# Editing a nanobody against an archaeal Roadblock/LAMTOR2 protein

The surface this nanobody covered, on an archaeal Roadblock/LAMTOR2 domain-containing protein, was made up of one side of a helix, the neighbouring strands and the loops around them.

Target sequence: MEQRVLDGLLATEGVLQVALLDRDGLVTCTAPRHDDTVERLGQAVGPLDASKQSRITLHGEHGCVMAQSLKGGRVLILKCETGVNLGRIRGDFDQAIAAFDAAVL

Starting nanobody (VHH): QVQLAESGGGLVQPGGSLRLSCSASGGISGFGLVGWYRQAPGKQRELVASILLVEGGFTNYADSVKGRFTISRDNVEKRVYLEMNNLKPEDTAVYYCNANRLGGSYWGQGTQVTVSS

Folding the sequences together gives this model.
């Protein structure tokens, strides 16, 4: 279940918002559920112009945003706080990506 | 139809500076993520810098340009800039603007930057 993967990623310390976009760039799933703020972020980024497994990480004064293209053209987006364990967040992000990519067949 | 236009390229000596500009025919403010990429002869196109327009202050830089290049947007949201300082011969490439939004990803035609004595 896609929502369970996102809920698990949200539980990682410092993760504020997560979203899954379909191949057309539309938000299909969020954690927290029905979160308009992460929906706006997902809609603004749209489809990444990237080959498989392209990742972009953006840094700001108040946090980070990670976006990764998935197999099948979907995109996973995560927003987190500053001053957090980015290594752990990246590890959990990688696990979520693997879960979504394993479902593509 | 969206058309992106790059400007500001040219020939410059090592250690010099250039400022690239990217604009879109309908205005750049309609895009969520704008980036600069470059492609040197015989190499793959690589990300140089990107900026998230919907949430200000989020940027990304390639390790090779950190501390030397700055991506920014103007106050009226008409252009995205790449300020390039302390330029090196390895920065020589065609630089492309990329703009992303719901509905598509768009590229400019590129502007040449040449760093040579």
């Amino acid at each position: 279940m896609e929502q369970r993967v996102l809920d698990g990623l949200l539980a990682t310390e410092g993760v504020l918002q997560v979203a899954l976009l379909d191949r057309d760039g539309l938000v299909t799933c969020t954690a927290p559920r029905h979160d308009d703020t992460v929906e706006r972020l997902g809609q603004a980024v749209g489809p990444l112009d990237a080959s498989k497994q392209s990742r972009i990480t953006l840094h700001g004064e108040h946090g980070c945003v990670m976006a990764q293209s998935l197999k099948g053209g979907r995109v996973l987006i995560l927003k987190c706080e500053t001053g957090v364990n980015l290594g752990r967040i990246r590890g959990d992000f990688d696990q979520a990506i693997a879960a979504f990519d394993a479902a593509v067949l | 139809q969206v058309q992106l236009a790059e400007s500001g390229g040219g020939l410059v000596q090592p250690g010099g500076s250039l400022r690239l500009s990217c604009s879109a025919s309908g205005g750049i403010s309609g895009f969520g993520l704008v980036g600069w990429y470059r492609q040197a002869p015989g190499k793959q196109r690589e990300l140089v810098a990107s900026i998230l327009l919907v949430e200000g202050g989020f940027t990304n830089y390639a390790d090779s340009v950190k501390g030397r290049f700055t991506i920014s947007r103007d106050n009226v949201e008409k252009r995205v800039y790449l300020e390039m300082n302390n330029l090196k011969p390895e920065d020589t490439a065609v630089y492309y603007c990329n703009a992303n939004r719901l509905g598509g990803s768009y590229w400019g035609q590129g502007t040449q930057v040449t760093v040579s004595s």

Residues are numbered sequentially along each chain, without an antibody numbering scheme. All structures and effects on binding described here were computed, and none was measured. Each mutant was made from, and compared with, the best design so far, called the reference. Edited residues always belong to the nanobody.

## Glu55 to Ser and Asn100 to Pro

Glu55 in CDR2 formed a salt bridge with target Lys79, while Asn100 in CDR3 grazed target Ala44, Val45, Pro47 and Asp49. Predicted binding was weaker for this mutant, which had no reliable pose. Losing the charge or stiffening CDR3 with proline could each have been responsible.

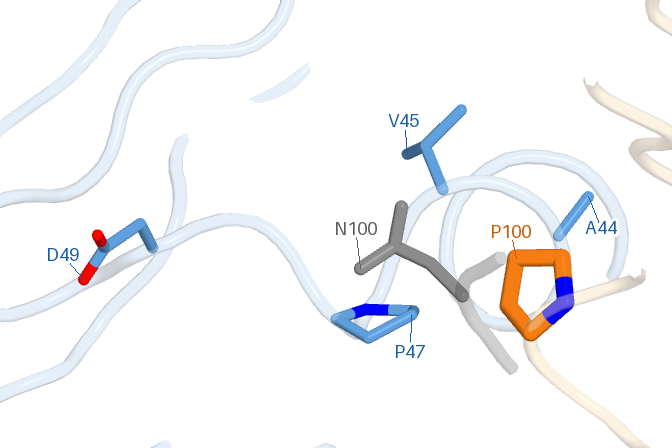
Asn100 to Pro near target Ala44, Val45, Pro47 and Asp49, with the old side chain gray, the new one orange and the target blue. Each close-up shows one of several predicted models, with close polar atoms joined by dashes; the discussion ignores those that don't recur across predictions.

## Gly32 to Asn and Asn98 to Ser

Gly32 in CDR1 made a backbone hydrogen bond with target Ala44, and Asn98 in CDR3 had no consistent partner. The mutant was predicted to bind more weakly and could not be placed with confidence. A side chain at 32 may have crowded the helix, although the two edits were not separated.

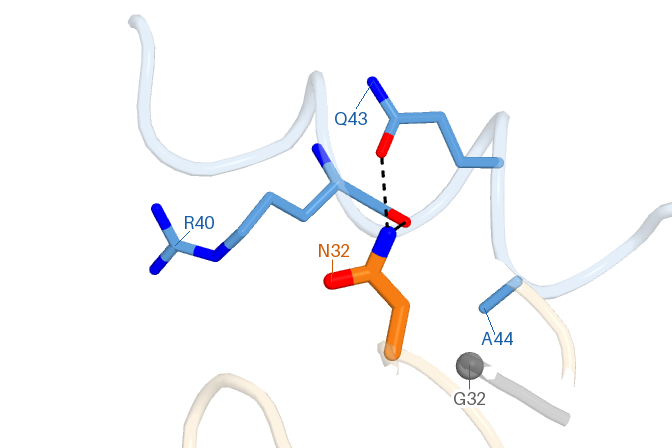
Gly32 to Asn beside target Arg40, Gln43 and Ala44.

## Thr59 to Pro and Arg101 to Leu

Thr59 in CDR2 paired backbone to backbone with target His59, and Arg101 in CDR3 brushed target residues Gln43 to Pro47. Predicted affinity was far lower, and the docking became uncertain. Proline lacks an amide hydrogen and fits poorly in a strand, so it may have disrupted the pairing, though the arginine could also have mattered.

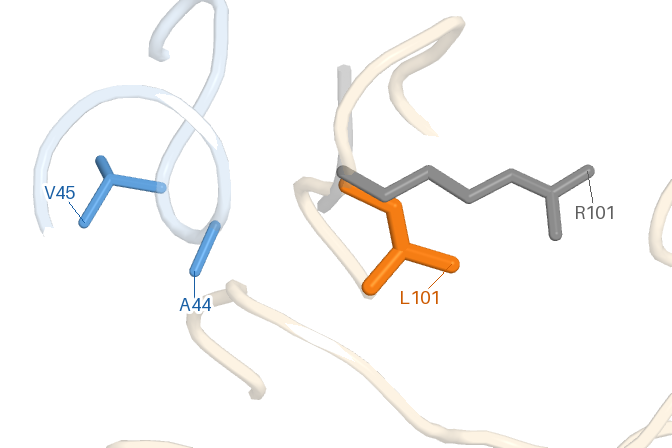
Arg101 to Leu, overlaid on the earlier pose, near target Ala44 and Val45.

## Gly57 to Leu and Leu102 to Val

Gly57 in CDR2 only skimmed target His59, Gly60 and Glu61. Leu102 in CDR3 rested on target Gly25 and Leu26 and made a backbone hydrogen bond with target Gln43. This mutant was predicted to bind much more tightly and became the reference.

Leu57 remained peripheral, while Val102 lay against target Leu26 and Gln43. Nanobody Leu33 gained a backbone hydrogen bond with target Ala44, nanobody Leu52 shifted from target Leu41 to Ala44, and nanobody Glu55 exchanged target Lys79 for Arg40. The loops seem to have settled differently on the helix, but neither edit alone could be credited.

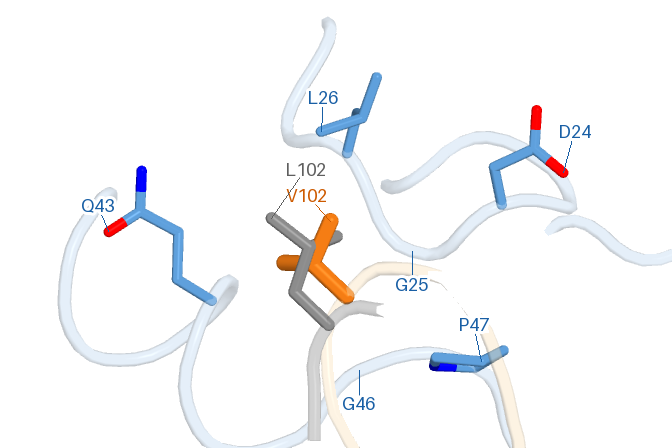
Leu102 to Val among target Gly25, Leu26 and Gln43.

## Val102 to Ile

Val102 sat against target Leu26 and Gln43. With isoleucine, predicted affinity was higher, and the edit was carried forward. Ile102 packed only on target Leu26, while nanobody Asn100 gained a hydrogen bond to the backbone of target Pro47. The benefit may have come from a small repositioning of CDR3.

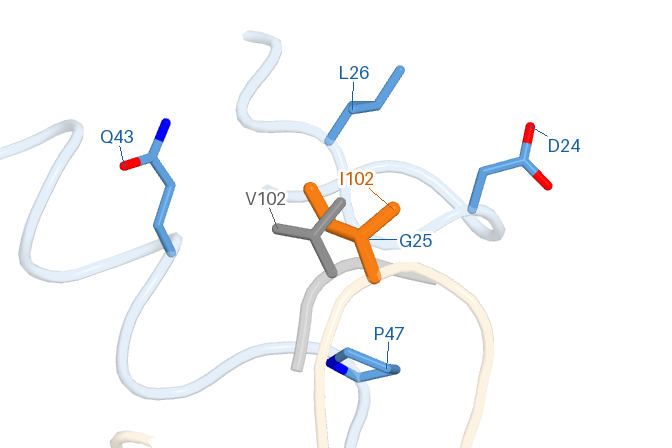
Val102 to Ile near target Leu26, Gln43 and Pro47.

## Phe58 to Ile

Phe58 in CDR2 lay across target Leu58, His59, Gly60, Gly63, Cys64 and Val65. The mutant was predicted to bind far more weakly, and no dependable pose emerged. Target glycines leave room for a flat ring to lie close to the backbone, a fit that branched isoleucine probably could not reproduce.

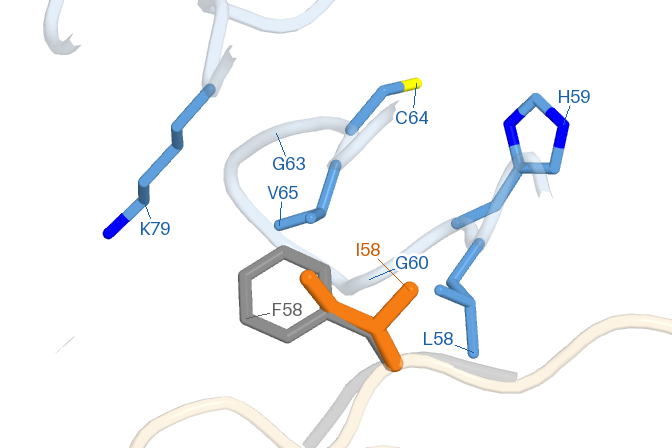
Phe58 to Ile, overlaid on the earlier pose, with target Leu58, His59, Gly60, Gly63, Cys64 and Val65.

## Leu33 to Arg and Ser50 to Asn

Leu33 in CDR1 packed against target Val45 and bonded through its backbone to target Ala44. Ser50 in CDR2 lightly touched target Ile56 and Leu58. Predicted binding was much weaker.

Arg33 kept the backbone bond, added hydrogen bonds to the backbone of target Val45 and Pro47, and reached target Ile56, while Asn50 stayed marginal. However, nanobody Val54 left target Leu41, and both the salt bridge to target Arg40 and the bond from nanobody Asn100 disappeared. The new bonds may not have repaid these losses and the cost of placing a charge among nonpolar residues.

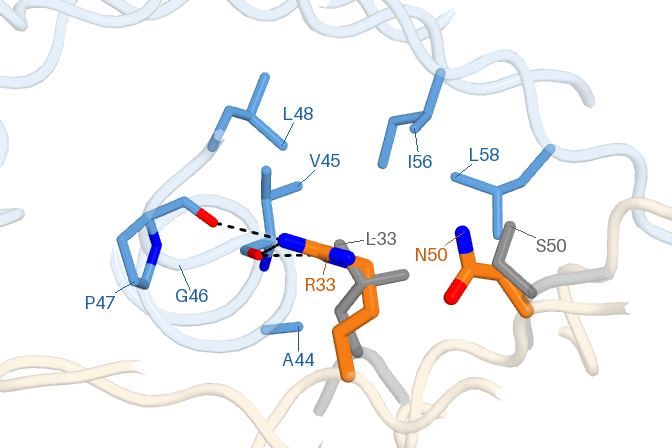
Leu33 to Arg and Ser50 to Asn near target Ala44, Val45, Pro47, Ile56 and Leu58.

## Leu57 to Asp

Leu57 had only glancing contact with target His59, Gly60 and Glu61. Aspartate lowered predicted affinity. It too hardly touched the target, but nanobody Leu52 lost target Leu58, and nanobody Val54 lost target Leu41 and Ala44. Position 57 may therefore have acted indirectly, through the shape of CDR2.

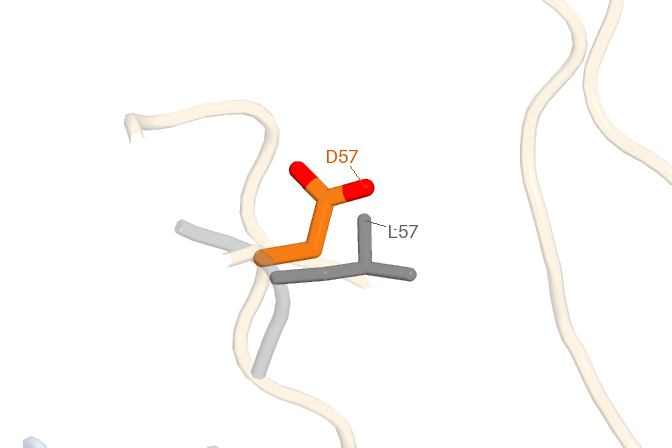
Leu57 to Asp, with no target residue close enough to be drawn.

## Leu33 to Asn and Glu55 to Asn

Leu33 met the target helix at Ala44 and Val45, and Glu55 paired with target Arg40. The double mutant was predicted to bind far more weakly and lacked a trustworthy pose. It gave up a hydrophobic side chain and a charge together, and either loss could explain the result.

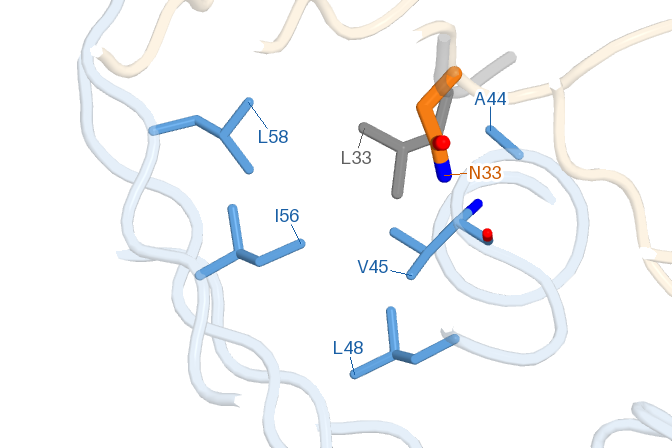
Leu33 to Asn, overlaid on the earlier pose, near target Ala44, Val45, Ile56 and Leu58.

## Phe58 to Tyr

Phe58 covered the target strands from Leu58 to Gly60 and from Gly63 to Val65. Adding a hydroxyl made predicted binding much weaker. Tyr58 retained most of that packing but lost target Gly63, and nanobody Asn100 lost its bond to target Pro47, although some packing was gained on the helix. These modest changes hardly explained so large a drop; perhaps the site could not accommodate a polar tip on the ring.

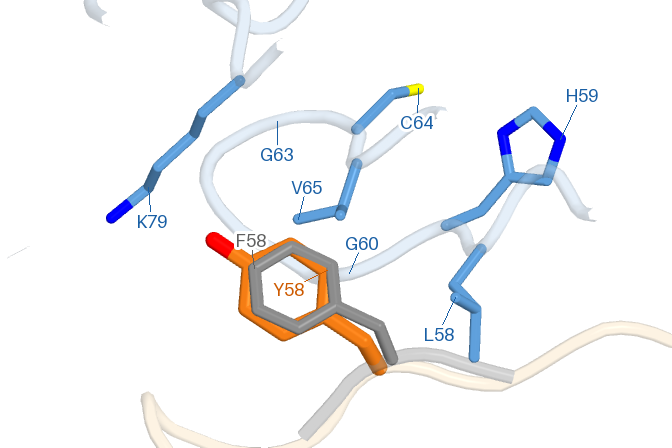
Phe58 to Tyr against target Leu58, Gly60, Gly63, Cys64 and Val65.

## Leu52 to Lys

Leu52 in CDR2 sat between the target's helix and strands, against Ala44, Val45, Leu58 and Val65. Predicted affinity was far lower with lysine, and the complex could not be modelled reliably. That nonpolar hollow presumably offered nothing to compensate a buried charge.

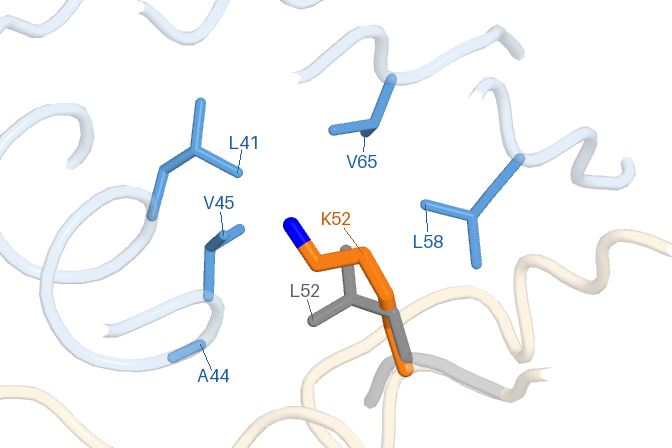
Leu52 to Lys, overlaid on the earlier pose, among target Leu41, Ala44, Val45, Leu58 and Val65.

## Ser50 to Gly and Asn100 to Asp

Ser50 grazed target Ile56 and Leu58, and Asn100 hydrogen-bonded to the backbone of target Pro47. The mutant was predicted to bind much more weakly.

Gly50 only brushed target Leu58. Asp100 formed a salt bridge with target Lys52, which nanobody Asn98 also reached, but nanobody Leu33 slid from target Val45 to Ile56 and the bridge to target Arg40 broke. The new ion pair may have come at the expense of the grip on the helix.

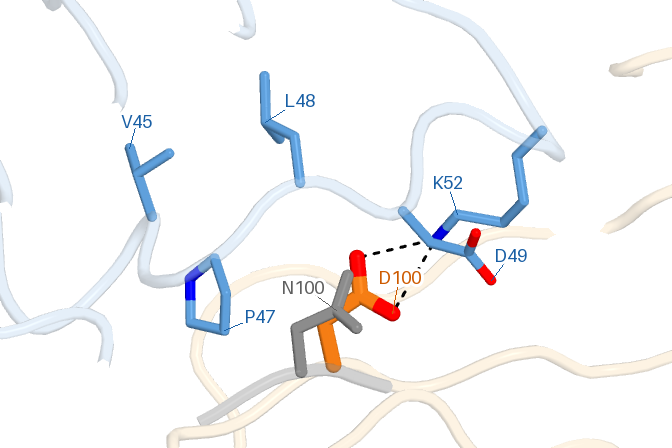
Asn100 to Asp near target Pro47, Asp49 and Lys52.

## Gly32 to Leu

In this reference, Gly32 made only faint contact with target Ala44. Leucine gave far weaker predicted binding and no convincing pose. Together with the earlier asparagine mutant, this suggested that CDR1 needed glycine here, either for clearance from the helix or for a backbone conformation that other residues adopt less easily.

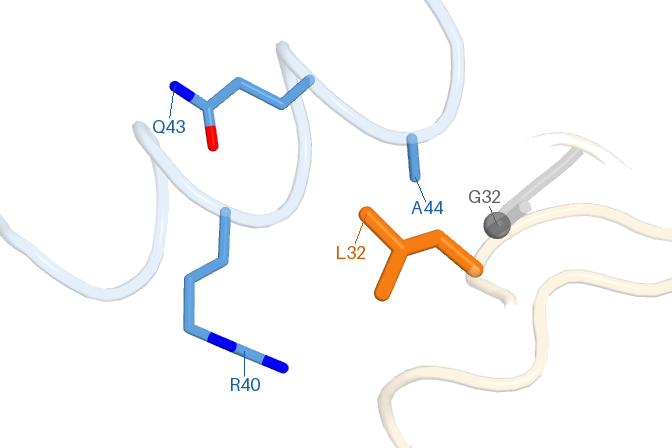
Gly32 to Leu beside target Arg40, Gln43 and Ala44.

## Glu55 to Asp and Ile102 to Gly

Glu55 held the salt bridge with target Arg40, and Ile102 leaned on target Leu26. This mutant was predicted to bind much more tightly and became the reference.

Asp55 preserved the bridge with a shorter side chain, and Gly102 made a backbone hydrogen bond with target Gln43. Nanobody Asn100 released target Pro47 and, like Asn98, now bonded to target Lys52. Glycine may have let CDR3 approach more closely, and aspartate has less flexibility to lose on pairing, but their shares remained unknown.

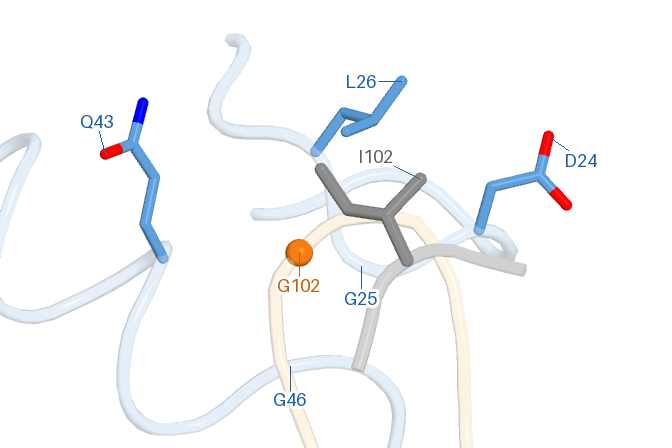
Ile102 to Gly near target Asp24, Gly25, Leu26 and Gln43.

## Asp55 to Glu and Asn100 to Gly

Asp55 paired with target Arg40, and Asn100 with target Lys52. Predicted affinity was much lower. Glu55 kept the bridge and also touched target Thr37, whereas Gly100 merely skimmed target Gly46. Nanobody Leu33 lost its hold on target Ala44 and Val45. Removing the asparagine may have loosened the interface, though the longer acid could also have contributed.

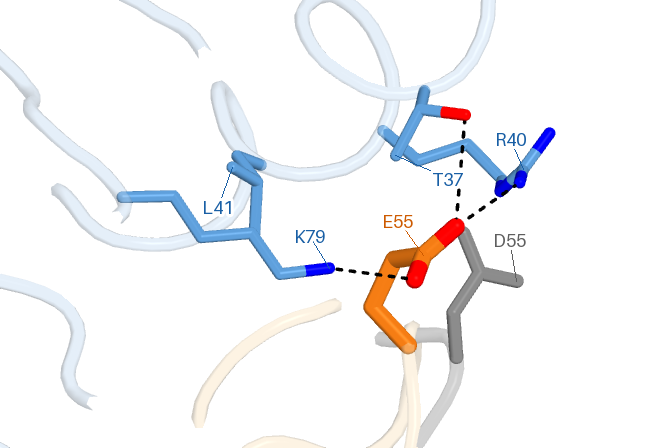
Asp55 to Glu near target Thr37, Arg40, Leu41 and Lys79.

## Leu57 to Gln and Asn98 to Asp

Leu57 lay at the fringe of target His59, Gly60 and Glu61, and Asn98 hydrogen-bonded to target Lys52. The mutant was predicted to bind more weakly. Gln57 stayed at the fringe, and Asp98 made a salt bridge with the lysine, but nanobody Gly102 and Gly103 lost their backbone bonds to target Gln43 and Asp24. Again an ion pair with target Lys52 accompanied losses elsewhere, perhaps because CDR3 shifted.

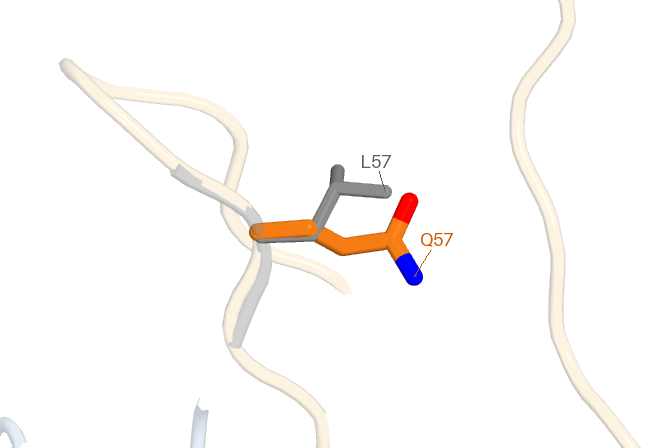
Leu57 to Gln, with no target residue near enough to show.

## Leu52 to Tyr

Leu52 still filled the hollow lined by target Ala44, Val45, Leu58 and Val65. Predicted binding was far weaker with tyrosine, and the pose was left unresolved. Considered alongside lysine, this suggested a site suited to a compact, nonpolar side chain.

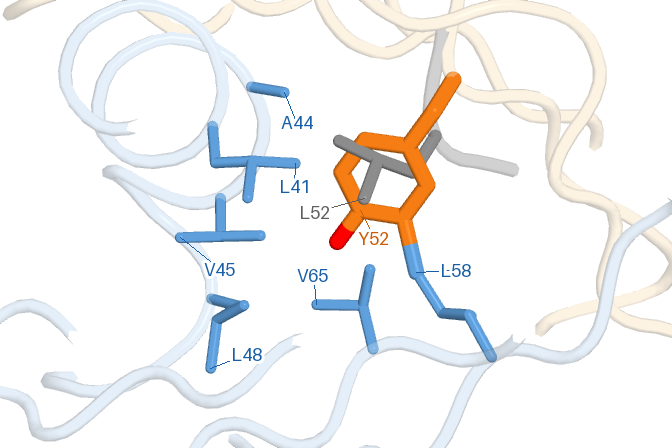
Leu52 to Tyr, overlaid on the earlier pose, among target Ala44, Val45, Leu58 and Val65.

## Asn98 to Tyr and Asn100 to Val

Both asparagines hydrogen-bonded to target Lys52. Replacing them made predicted affinity much lower. Tyr98 found no stable partner, and Val100 only grazed target Ala44, Val45 and Pro47. Nanobody Leu33, Asn60 and Gly102 also lost contacts with target Val45, Ile56 and Gln43, respectively. The two amides had probably helped hold CDR3 in place.

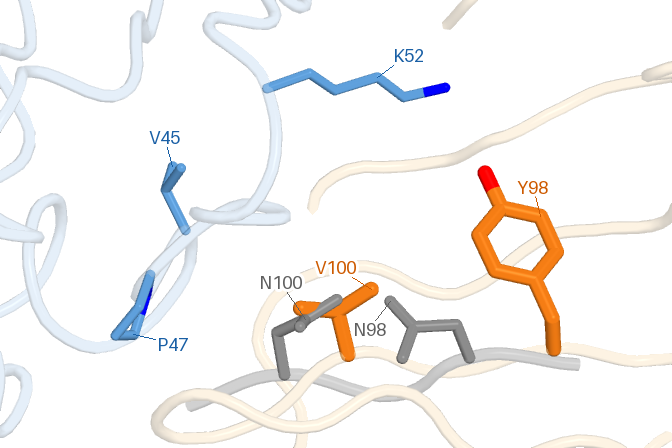
Asn98 to Tyr and Asn100 to Val near target Val45, Pro47 and Lys52.

## Asp55 to Lys and Leu57 to Arg

Asp55 was bridged to target Arg40, while Leu57 lay loosely beside target His59, Gly60 and Glu61. The mutant was predicted to bind far more weakly. Lys55 made no lasting contact, Arg57 remained peripheral, and nanobody Leu52 and Val54 lost target Leu58 and Ala44, respectively. Repulsion from target Arg40 was a plausible cause, but similar packing had also been lost with aspartate at 57.

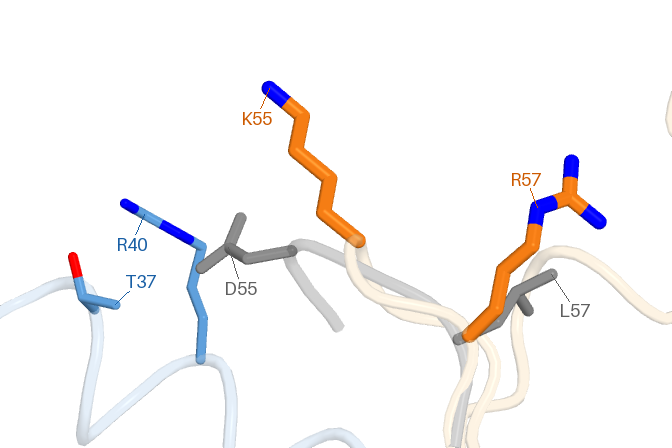
Asp55 to Lys and Leu57 to Arg, with target Thr37 and Arg40.

## What this target wants from a binder

The best design was the mutant made by Glu55 to Asp and Ile102 to Gly, which also carried the earlier Gly57 to Leu. It had a confidently modelled interface and was predicted to bind far more tightly than the starting nanobody.

Final nanobody: QVQLAESGGGLVQPGGSLRLSCSASGGISGFGLVGWYRQAPGKQRELVASILLVDGLFTNYADSVKGRFTISRDNVEKRVYLEMNNLKPEDTAVYYCNANRGGGSYWGQGTQVTVSS

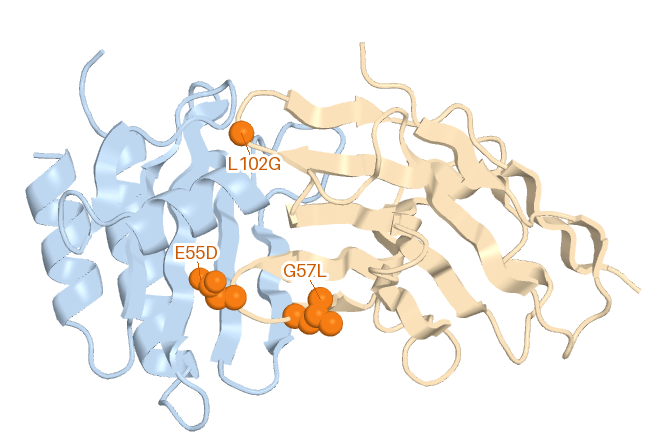
The final complex, with the target pale blue, the nanobody pale orange and the side chains that differ from the start as orange spheres.

The predictions favored a closely fitted hydrophobic centre: nanobody Leu33 and Val54 on the target helix, Leu52 between helix and strands, and Phe58 flat on the strands. Single edits gave the clearest support for leucine at 52, phenylalanine at 58 and glycine at 32. Leucine also outperformed aspartate at 57, despite little direct contact.

Around that centre, they favored an acid at nanobody position 55 facing target Arg40, and neutral asparagines at 98 and 100 meeting target Lys52, against which framework Tyr37 and Trp107 also packed. Backbone hydrogen bonds tied nanobody Leu33, Thr59, Gly102 and Gly103 to target Ala44, His59, Gln43 and Asp24, respectively, and position 102 did not need a large side chain.

The predictions argued against charge, polarity or altered shape in the hydrophobic centre, and against bulk at 32. Less directly, since these edits came in pairs, they disfavored proline at 59 or 100, loss of the acid at 55, and new salt bridges to target Lys52 that came with lost contacts elsewhere.